Side-chain replacements in a minibinder against a UPF0158 family protein

The target was a UPF0158 family protein from Flavisolibacter nicotianae.

Target sequence: MTQIPQETVQEIADHLGMGFRVFLHRETWELVTYPNEDKSASFEPSMWKKEIKAVRKERDKYHEIEGMEPHDSFRIMEDFIATVNDLPLKDRLLRAIEQKKFFAHFKGHIDHSSVYRERWFQFRDQKMMVWVQEQLGRLA

Starting binder sequence: MEEEELTEEEIKERLKELIRDLKFRQYIFDVIELRIIIKFLKELIEVVESEKNKKILQIAKVGFENMLKMLEDADDADDEEFRKRR

Predicted complex (target, then binder):
Amino acid sequence: MTQIPQETVQEIADHLGMGFRVFLHRETWELVTYPNEDKSASFEPSMWKKEIKAVRKERDKYHEIEGMEPHDSFRIMEDFIATVNDLPLKDRLLRAIEQKKFFAHFKGHIDHSSVYRERWFQFRDQKMMVWVQEQLGRLA
Amino acid sequence: MEEEELTEEEIKERLKELIRDLKFRQYIFDVIELRIIIKFLKELIEVVESEKNKKILQIAKVGFENMLKMLEDADDADDEEFRKRR
């Protein structure tokens, strides 16, 4: 029964949220992270050579912790909207997630409310922590 | 006493702190602002001499590029697939 410190869980969540790949060493619980080439148009592998090499050299000793996919992010937006008490805003947010580029439309409405923007940031951070915790639980 | 050089451990700690600070800041900007910031970071990376400073700038740029991609390109493809399930 393996218990990873909350500080480490938060570090994993932080890197995933910034578009990084995260590898957890099975034995030491040390993290190696580097940008996800699928999420950065101008990723420069030469600047991350040590990290990439460290994982490649001992790939079987690392578990990759996966970031959320768009459908996971969509679910989190739905969950957040359910908590919104400002009915005109809630209606706009519900309409936004029914459209193409749903995150862009959602963000556009959220950004007009400083209170709800801060709540959304914290809500998403908490959901990412749970997402990471669930993956780490499956490794135990 | 001059403390201009950072150890690798100090660099790793600063990078962790930068990532923690930037995870919310990527959400502050709209598409136009993101494009301006990314362009500026690309140009700055080209002229900065310190490899440490280039890496710090690239971390910021990666985060902003991730957000721009979420706002512009990846949403369309995944939105369409997701809607098929609903």
């Amino acid at each position: 029964m393996t218990q990873i410190p909350q500080e480490t869980v938060q570090e994993i969540a932080d890197h995933l949220g910034m578009g990084f790949r995260v590898f957890l060493h099975r034995e030491t619980w040390e993290l190696v992270t580097y940008p996800n080439e699928d999420k950065s148009a101008s990723f420069e592998p030469s600047m991350w050579k040590k990290e990439i090499k460290a994982v490649r050299k001992e790939r079987d000793k690392y578990h990759e912790i996966e970031g959320m996919e768009p459908h996971d992010s969509f679910r989190i937006m739905e969950d957040f909207i359910a908590t919104v008490n400002d009915l005109p805003l809630k209606d706009r947010l519900l309409r936004a997630i029914e459209q193409k580029k749903f995150f862009a439309h959602f963000k556009g409405h959220i950004d007009h409310s400083s209170v709800y923007r801060e709540r959304w940031f914290q809500f998403r951070d908490q959901k990412m922590m749970v997402w990471v915790q669930e993956q780490l639980g499956r490794l135990a | 006493m001059e403390e201009e050089e950072l150890t690798e451990e100090e660099i790793k700690e600063r990078l962790k702190e930068l990532i923690r600070d930037l995870k919310f800041r990527q959400y502050i900007f709209d598409v136009i602002e993101l494009r301006i910031i990314i362009k500026f970071l690309k140009e700055l990376i080209e002229v900065v001499e310190s490899e440490k400073n280039k890496k710090i700038l690239q971390i910021a740029k990666v985060g902003f590029e991730n957000m721009l991609k979420m706002l512009e390109d990846a949403d369309d493809a995944d939105d369409e697939e997701f809607r098929k399930r609903r």

All structures, and every gain, loss or lack of change described here, were estimated by computation and not measured.

Trial 1 changed the binder from K to R at position 23, Y to F at position 27 and K to E at position 54. K23 had formed salt bridges with target D14 and D125, Y27 had packed against target F121 and hydrogen-bonded to R124, and K54 had grazed target M47. Predicted affinity decreased sharply, and the starting design remained the current lead. The variant could not be placed reliably on the target. Removing the tyrosine hydroxyl may have cost the bond to R124, although that replacement was not tested alone.

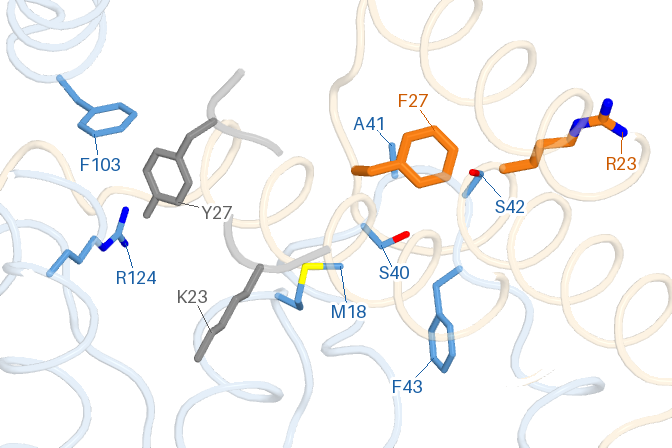
Y to F at position 27 and K to R at position 23 near target M18, F103 and R124, with old side chains gray, new ones orange and target residues blue. These views use one predicted model apiece and draw its polar contacts as dashes; the text follows the consensus of the predictions, so the two can differ.

Trial 2 combined Y to F at position 27, N to K at position 66 and L to P at position 71. Y27 had contacted target K107, F121 and R124, N66 had rested on target M18 and G19, and L71 on target F103 and K107. The variant was predicted to bind far more weakly. No dependable pose emerged. Both the missing hydroxyl and the loss of leucine's hydrophobic reach were plausible causes.

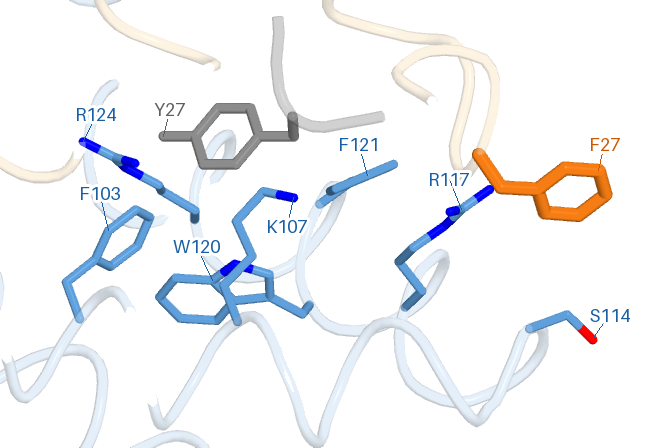
Y to F at position 27, with target K107, F121 and R124.

Trial 3 replaced I with S at position 19 and R with H at position 85. In the first helix, I19 had packed against target D14 and H15, whereas R85 had no consistent partner. The modelled interface deteriorated. S19 lost steady contact, and H85 only brushed target H71. Serine was probably too small and polar to substitute for isoleucine.

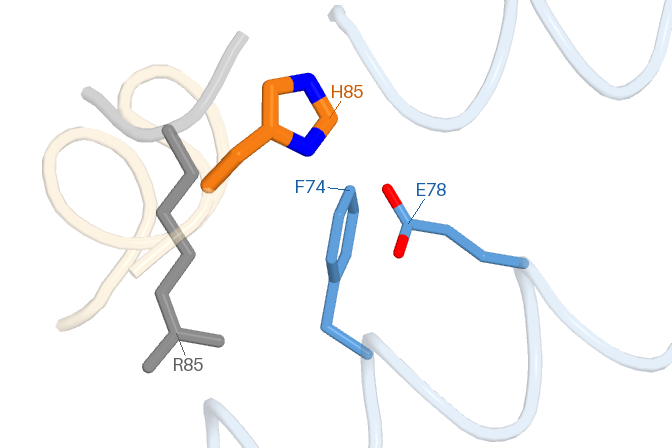
R to H at position 85, with target F74 and E78.

In trial 4, F became Y at position 24 and N became Q at position 66. F24 had lain against target F121 and D125, and N66 against target M18 and G19. Predicted affinity decreased. The binder's placement was uncertain, leaving no contacts to explain the effect of these conservative replacements.

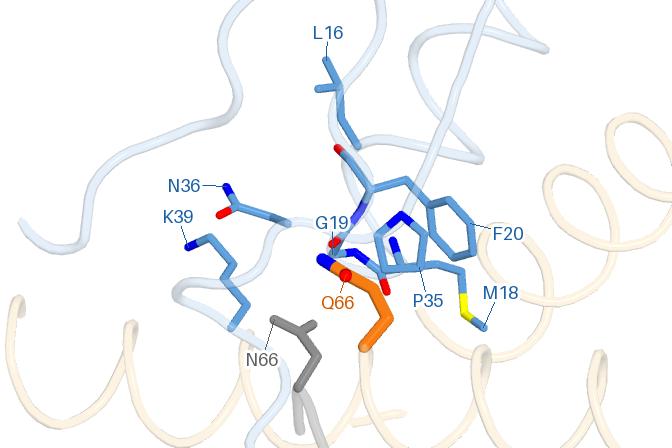
N to Q at position 66, with target M18, G19 and K39.

Trial 5 introduced K to W at position 54, G to Y at position 63 and D to N at position 75. In the third helix, K54 and G63 had made marginal contact with target M47 and M18, respectively, while the loop residue D75 had packed against target K101. The modelled interface deteriorated severely. No credible pose was found. Tyrosine may have been too bulky for the glycine's site, and asparagine removed a negative charge beside a target lysine.

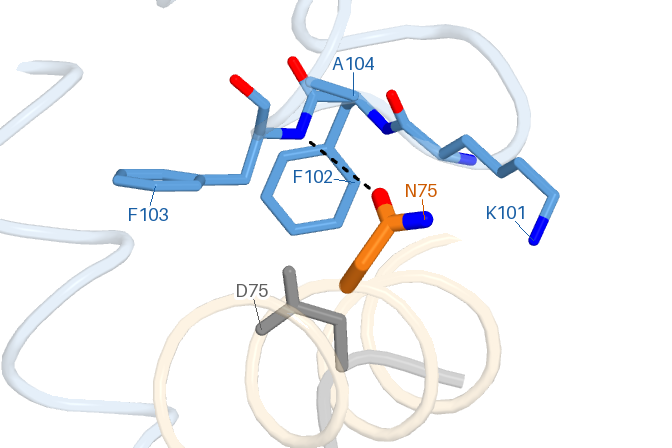
D to N at position 75, with target K101 to A104.

Trial 6 comprised K to I at position 16, Q to L at position 26 and E to S at position 51. K16 had touched target E11, Q26 had hydrogen-bonded to the backbone of target G17, and E51 had no regular contact. This design was predicted to bind more weakly. Its pose was unresolved, but neither isoleucine nor leucine could have supplied the polar chemistry of the residue it replaced.

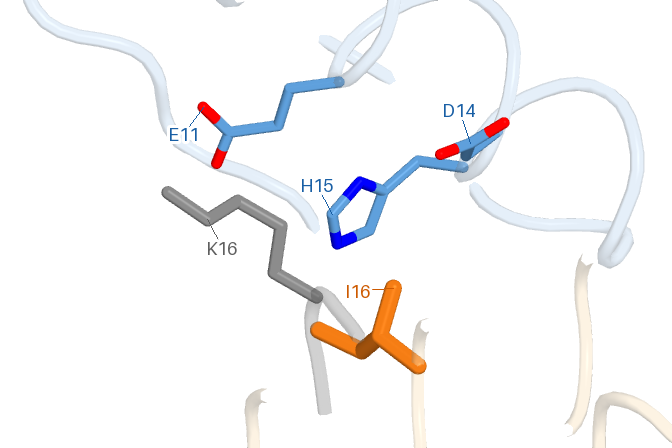
K to I at position 16, with target E11, D14 and H15.

The replacements in trial 7 were K to M at position 55, D to V at position 78 and R to K at position 85. K55 had packed against target W48 and paired with target E51. D78 had skimmed target P70, and R85 had no stable contact. Predicted affinity decreased. No reliable complex was obtained, though methionine's inability to form the salt bridge offered one explanation.

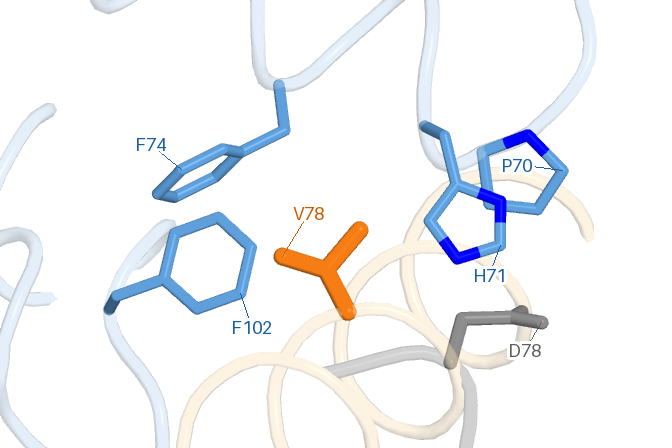
D to V at position 78, with target P70, H71, F74 and F102.

Trial 8 paired F to Y at position 24 with R to L at position 86. F24 had contacted target F121 and D125, while the terminal R86 had no lasting partner. The modelled interface deteriorated, and the pose was uncertain. Since trial 4 also carried Y24, an added hydroxyl may have been unwelcome there, although neither trial isolated it.

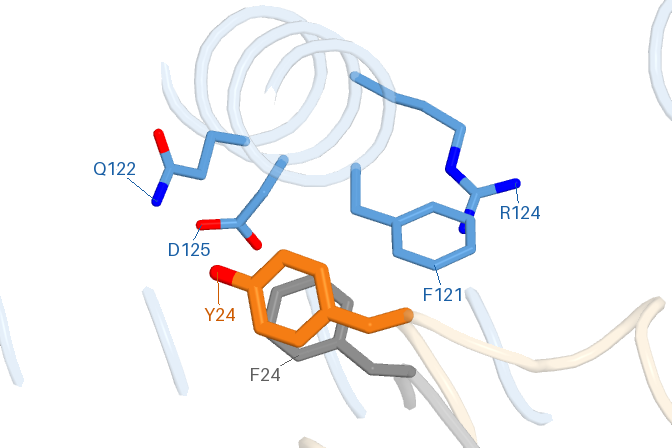
F to Y at position 24, with target F121, R124 and D125.

Trial 9 changed G to P at position 63 and N to Y at position 66, both in the third helix. G63 had scarcely reached target M18, and N66 had packed against target M18 and G19. The variant was predicted to bind much more tightly and became the current lead. P63 now packed against M18, Y66 spread across target G17, M18, G19 and K39, and binder V62 gained contact with G19. Proline often disrupts helices, but here its compact ring may have filled a gap, while the flat tyrosine ring suited the backbone exposed at the target's glycines. Their separate contributions were unknown.

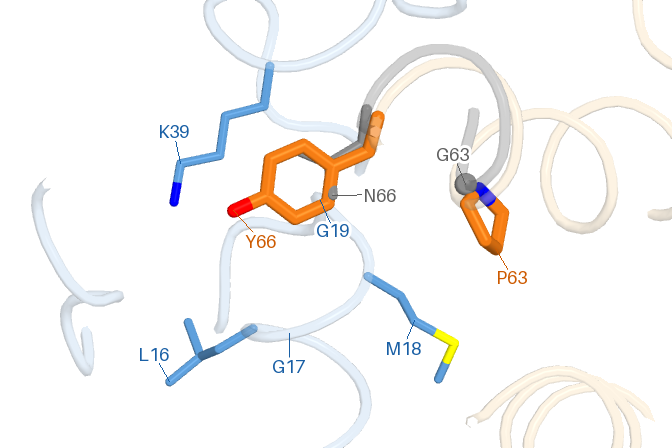
N to Y at position 66 and G to P at position 63, with target G17, M18, G19 and K39.

Trial 10, built on that design, made K to E at position 55 and I to Q at position 59. K55 had formed a salt bridge with target E51, and both residues had packed against target W48, with I59 also reaching target F20. Predicted affinity decreased greatly. The binder shifted, E55 lay near the similarly charged target E44, and Q59 touched target M47 and hydrogen-bonded to W48. Charge repulsion and poorer hydrophobic packing probably outweighed the new bond.

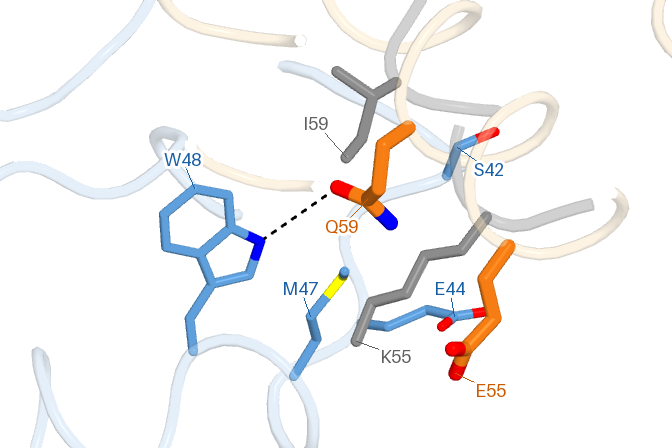
I to Q at position 59 and K to E at position 55, with target E44, M47 and W48.

Trial 11 involved K to R at position 61, K to L at position 69 and L to N at position 71. K61 had hydrogen-bonded to target S42, K69 had touched target K39, and L71 had packed against target F103, A104 and K107. The modelled interface deteriorated. R61 and L69 kept the same partners, but N71 made only glancing contact, and binder M67 lost target K107. A polar amide probably suited this hydrophobic patch poorly.

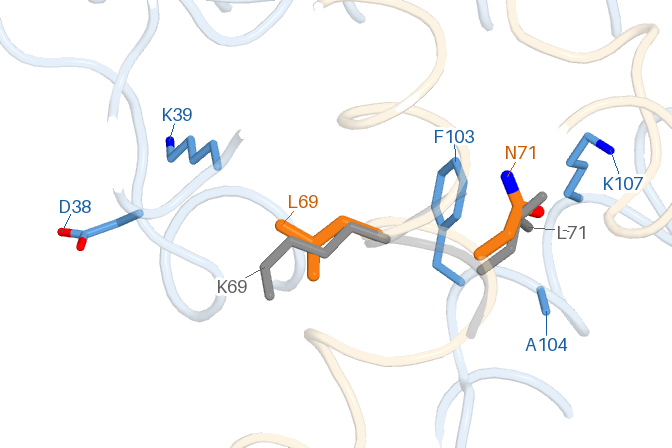
L to N at position 71 and K to L at position 69, with target K39, F103, A104 and K107.

In trial 12, the replacements were I to A at position 19, Y to I at position 27 and R to I at position 85. I19 had covered target D14, H15, M18 and F20. Y27 had packed against target F103, F121 and R124, with hydrogen bonds to K107 and R124, and R85 had no steady partner. Far weaker binding was predicted. A19 retained only M18, I27 merely grazed target R117, and I85 met target H71. The smaller residues at positions 19 and 27 apparently left much of the first helix's site unfilled.

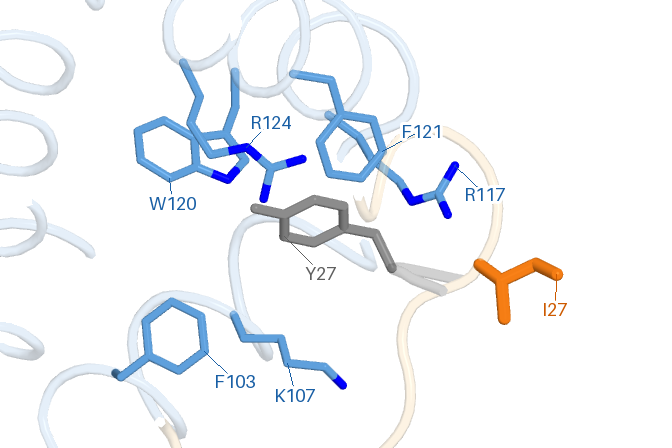
Y to I at position 27, with target F103, R117, F121 and R124.

Trial 13 combined K to Y at position 23, Q to H at position 58 and A to D at position 74. K23 had formed salt bridges with target D14 and D125, Q58 had touched target M47 and hydrogen-bonded to W48, and A74 had made no consistent contact. Predicted affinity increased, making this design the current lead. Y23 packed against target D14, G17, M18 and F121, H58 against target E44 and M47, and D74 against target K101. Binder R20 now formed salt bridges with D14 and D125, although binder I19 and I59 lost target F20. Aromatic packing may have been added while arginine took over the charge pairing, but no replacement could be credited individually.

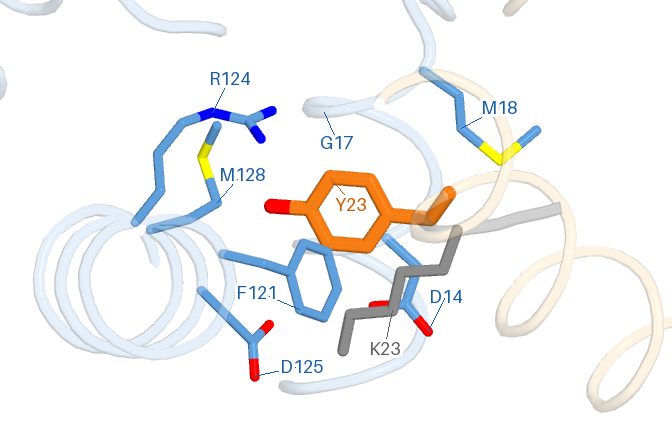
K to Y at position 23, with target D14, G17, M18, F121 and D125.

Trial 14 altered this new lead by Y to M at position 23, H to R at position 58 and K to F at position 69. Y23 had spanned target D14, G17, M18 and F121, H58 had touched target E44 and M47, and K69 had met target K39. The modelled interface deteriorated markedly. M23 kept only M18, R58 only M47, and F69 stayed against K39. Binder K16 and I19 also lost contacts, suggesting that the first helix sat less well without the tyrosine ring.

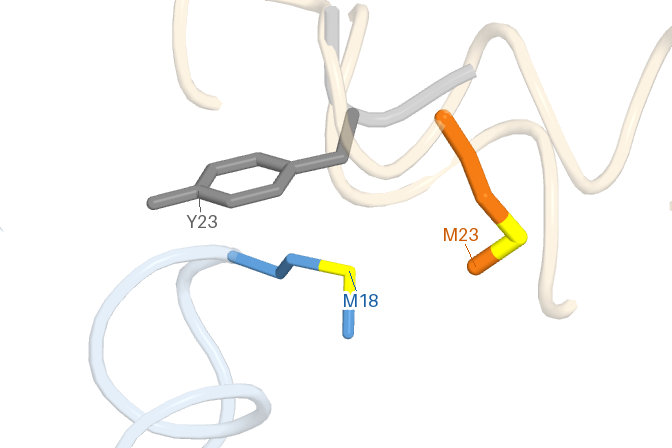
Y to M at position 23, with target M18.

Trial 15 replaced L with V at position 71 and R with A at position 83. L71 had packed against target F103, A104 and K107, while R83 had brushed target E98. Predicted affinity was essentially unchanged, and the current lead was retained. V71 kept F103 and A104, and A83 had no steady contact. Compared with the asparagine of trial 11, valine suggested that hydrophobic character mattered more here than length.

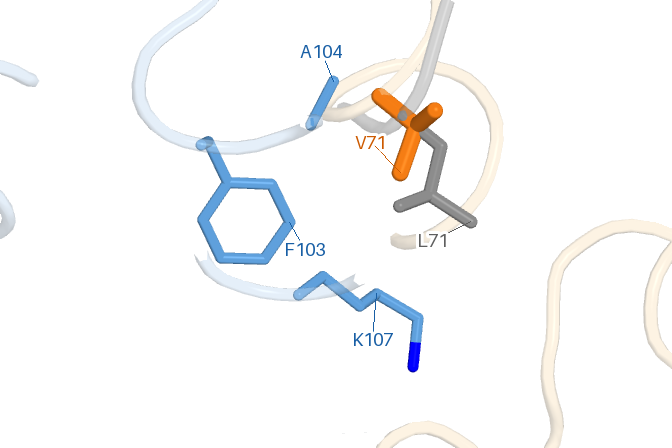
L to V at position 71, with target F103, A104 and K107.

Trial 16 made I to V at position 59 and K to F at position 61. I59 had packed against target W48, and K61 had hydrogen-bonded to target S42. The variant was predicted to bind more weakly. V59 still touched W48, F61 lay against S42 without a hydrogen bond, and binder H58 lost target E44. The missing bond was a likely contributor, though the shorter valine may also have mattered.

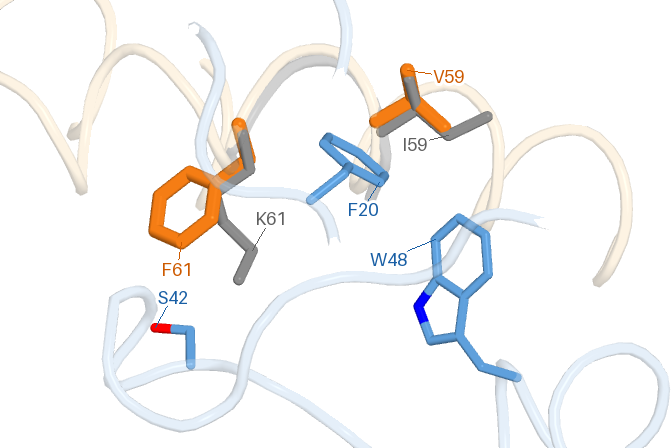
I to V at position 59 and K to F at position 61, with target F20, S42 and W48.

Trial 17 introduced R to F at position 20, E to Q at position 72 and D to S at position 79. R20 had formed salt bridges with target D14 and D125, E72 had grazed target K101, and D79 had no regular partner. A large decrease in predicted affinity followed. F20 in the binder packed against target M18, Q72 lost contact, and S79 met target F102, while binder K16, I19 and L22 each lost contacts. With K23 already replaced, removing R20 probably left the target aspartates without a positive partner.

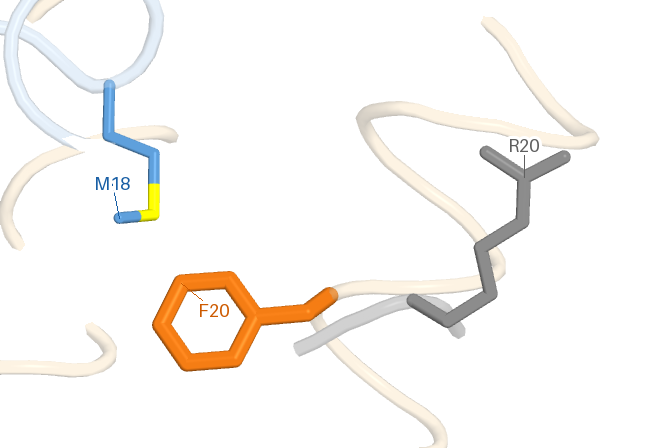
R to F at position 20, with target M18.

Trial 18 changed Q to H at position 26 and E to P at position 65. Q26 had hydrogen-bonded to the backbone of target G17, and E65 to target S40 and S42. The modelled interface deteriorated substantially. No trustworthy pose was obtained. Proline could not reproduce the glutamate's hydrogen bonds and may have distorted the helix at this position, although histidine's part remained unknown.

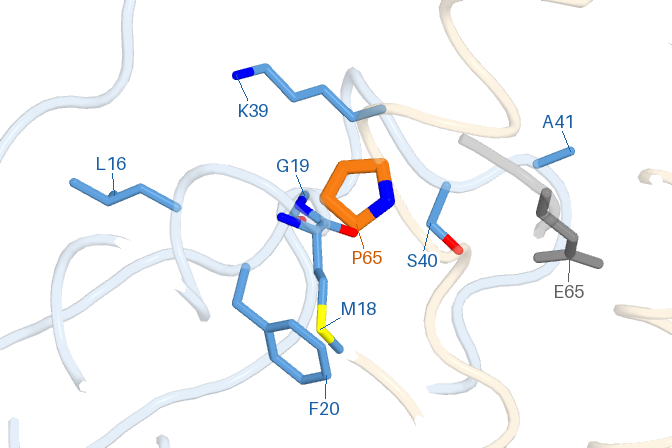
E to P at position 65, with target K39, S40 and A41.

The best design overall was that of trial 13, which carried Y23, H58, P63, Y66 and D74. Its interface was modelled with confidence, and it was predicted to bind much more tightly than the starting design.

Final binder sequence: MEEEELTEEEIKERLKELIRDLYFRQYIFDVIELRIIIKFLKELIEVVESEKNKKILHIAKVPFEYMLKMLEDDDDADDEEFRKRR

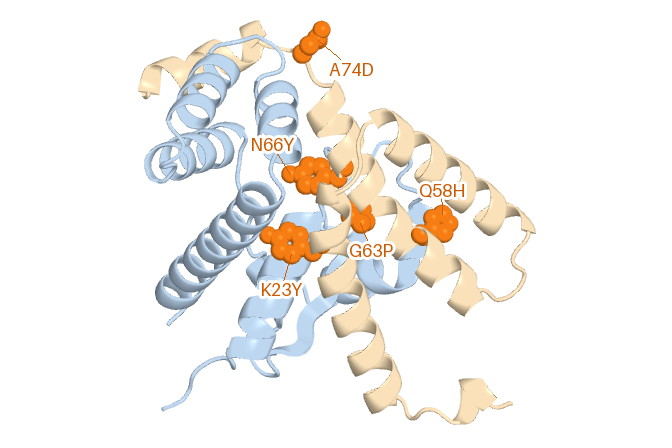
The final complex, with the target pale blue, the binder pale orange and side chains differing from the start as orange spheres.

The predictions favored a binder that covered target G17, M18 and G19 from both its first and third helices, with tyrosines at positions 23 and 66 and a compact proline at position 63. In the first helix, they favored a large hydrophobic residue at position 19, F24 and Y27 against target F121, and a positive residue, R20, for target D14 and D125. In the third, they favored K55 beside target E51, isoleucine at position 59 against target W48, hydrogen-bonding residues at positions 61 and 65 for target S42, and leucine or valine at position 71 against target F103. Since replacements were always tested in groups, these preferences were inferences. The predictions argued against shrinking positions 19 or 27, removing the Y27 hydroxyl or adding one to F24, losing the positive charges at positions 20 or 55, making positions 59 or 71 polar, and placing proline at positions 65 or 71.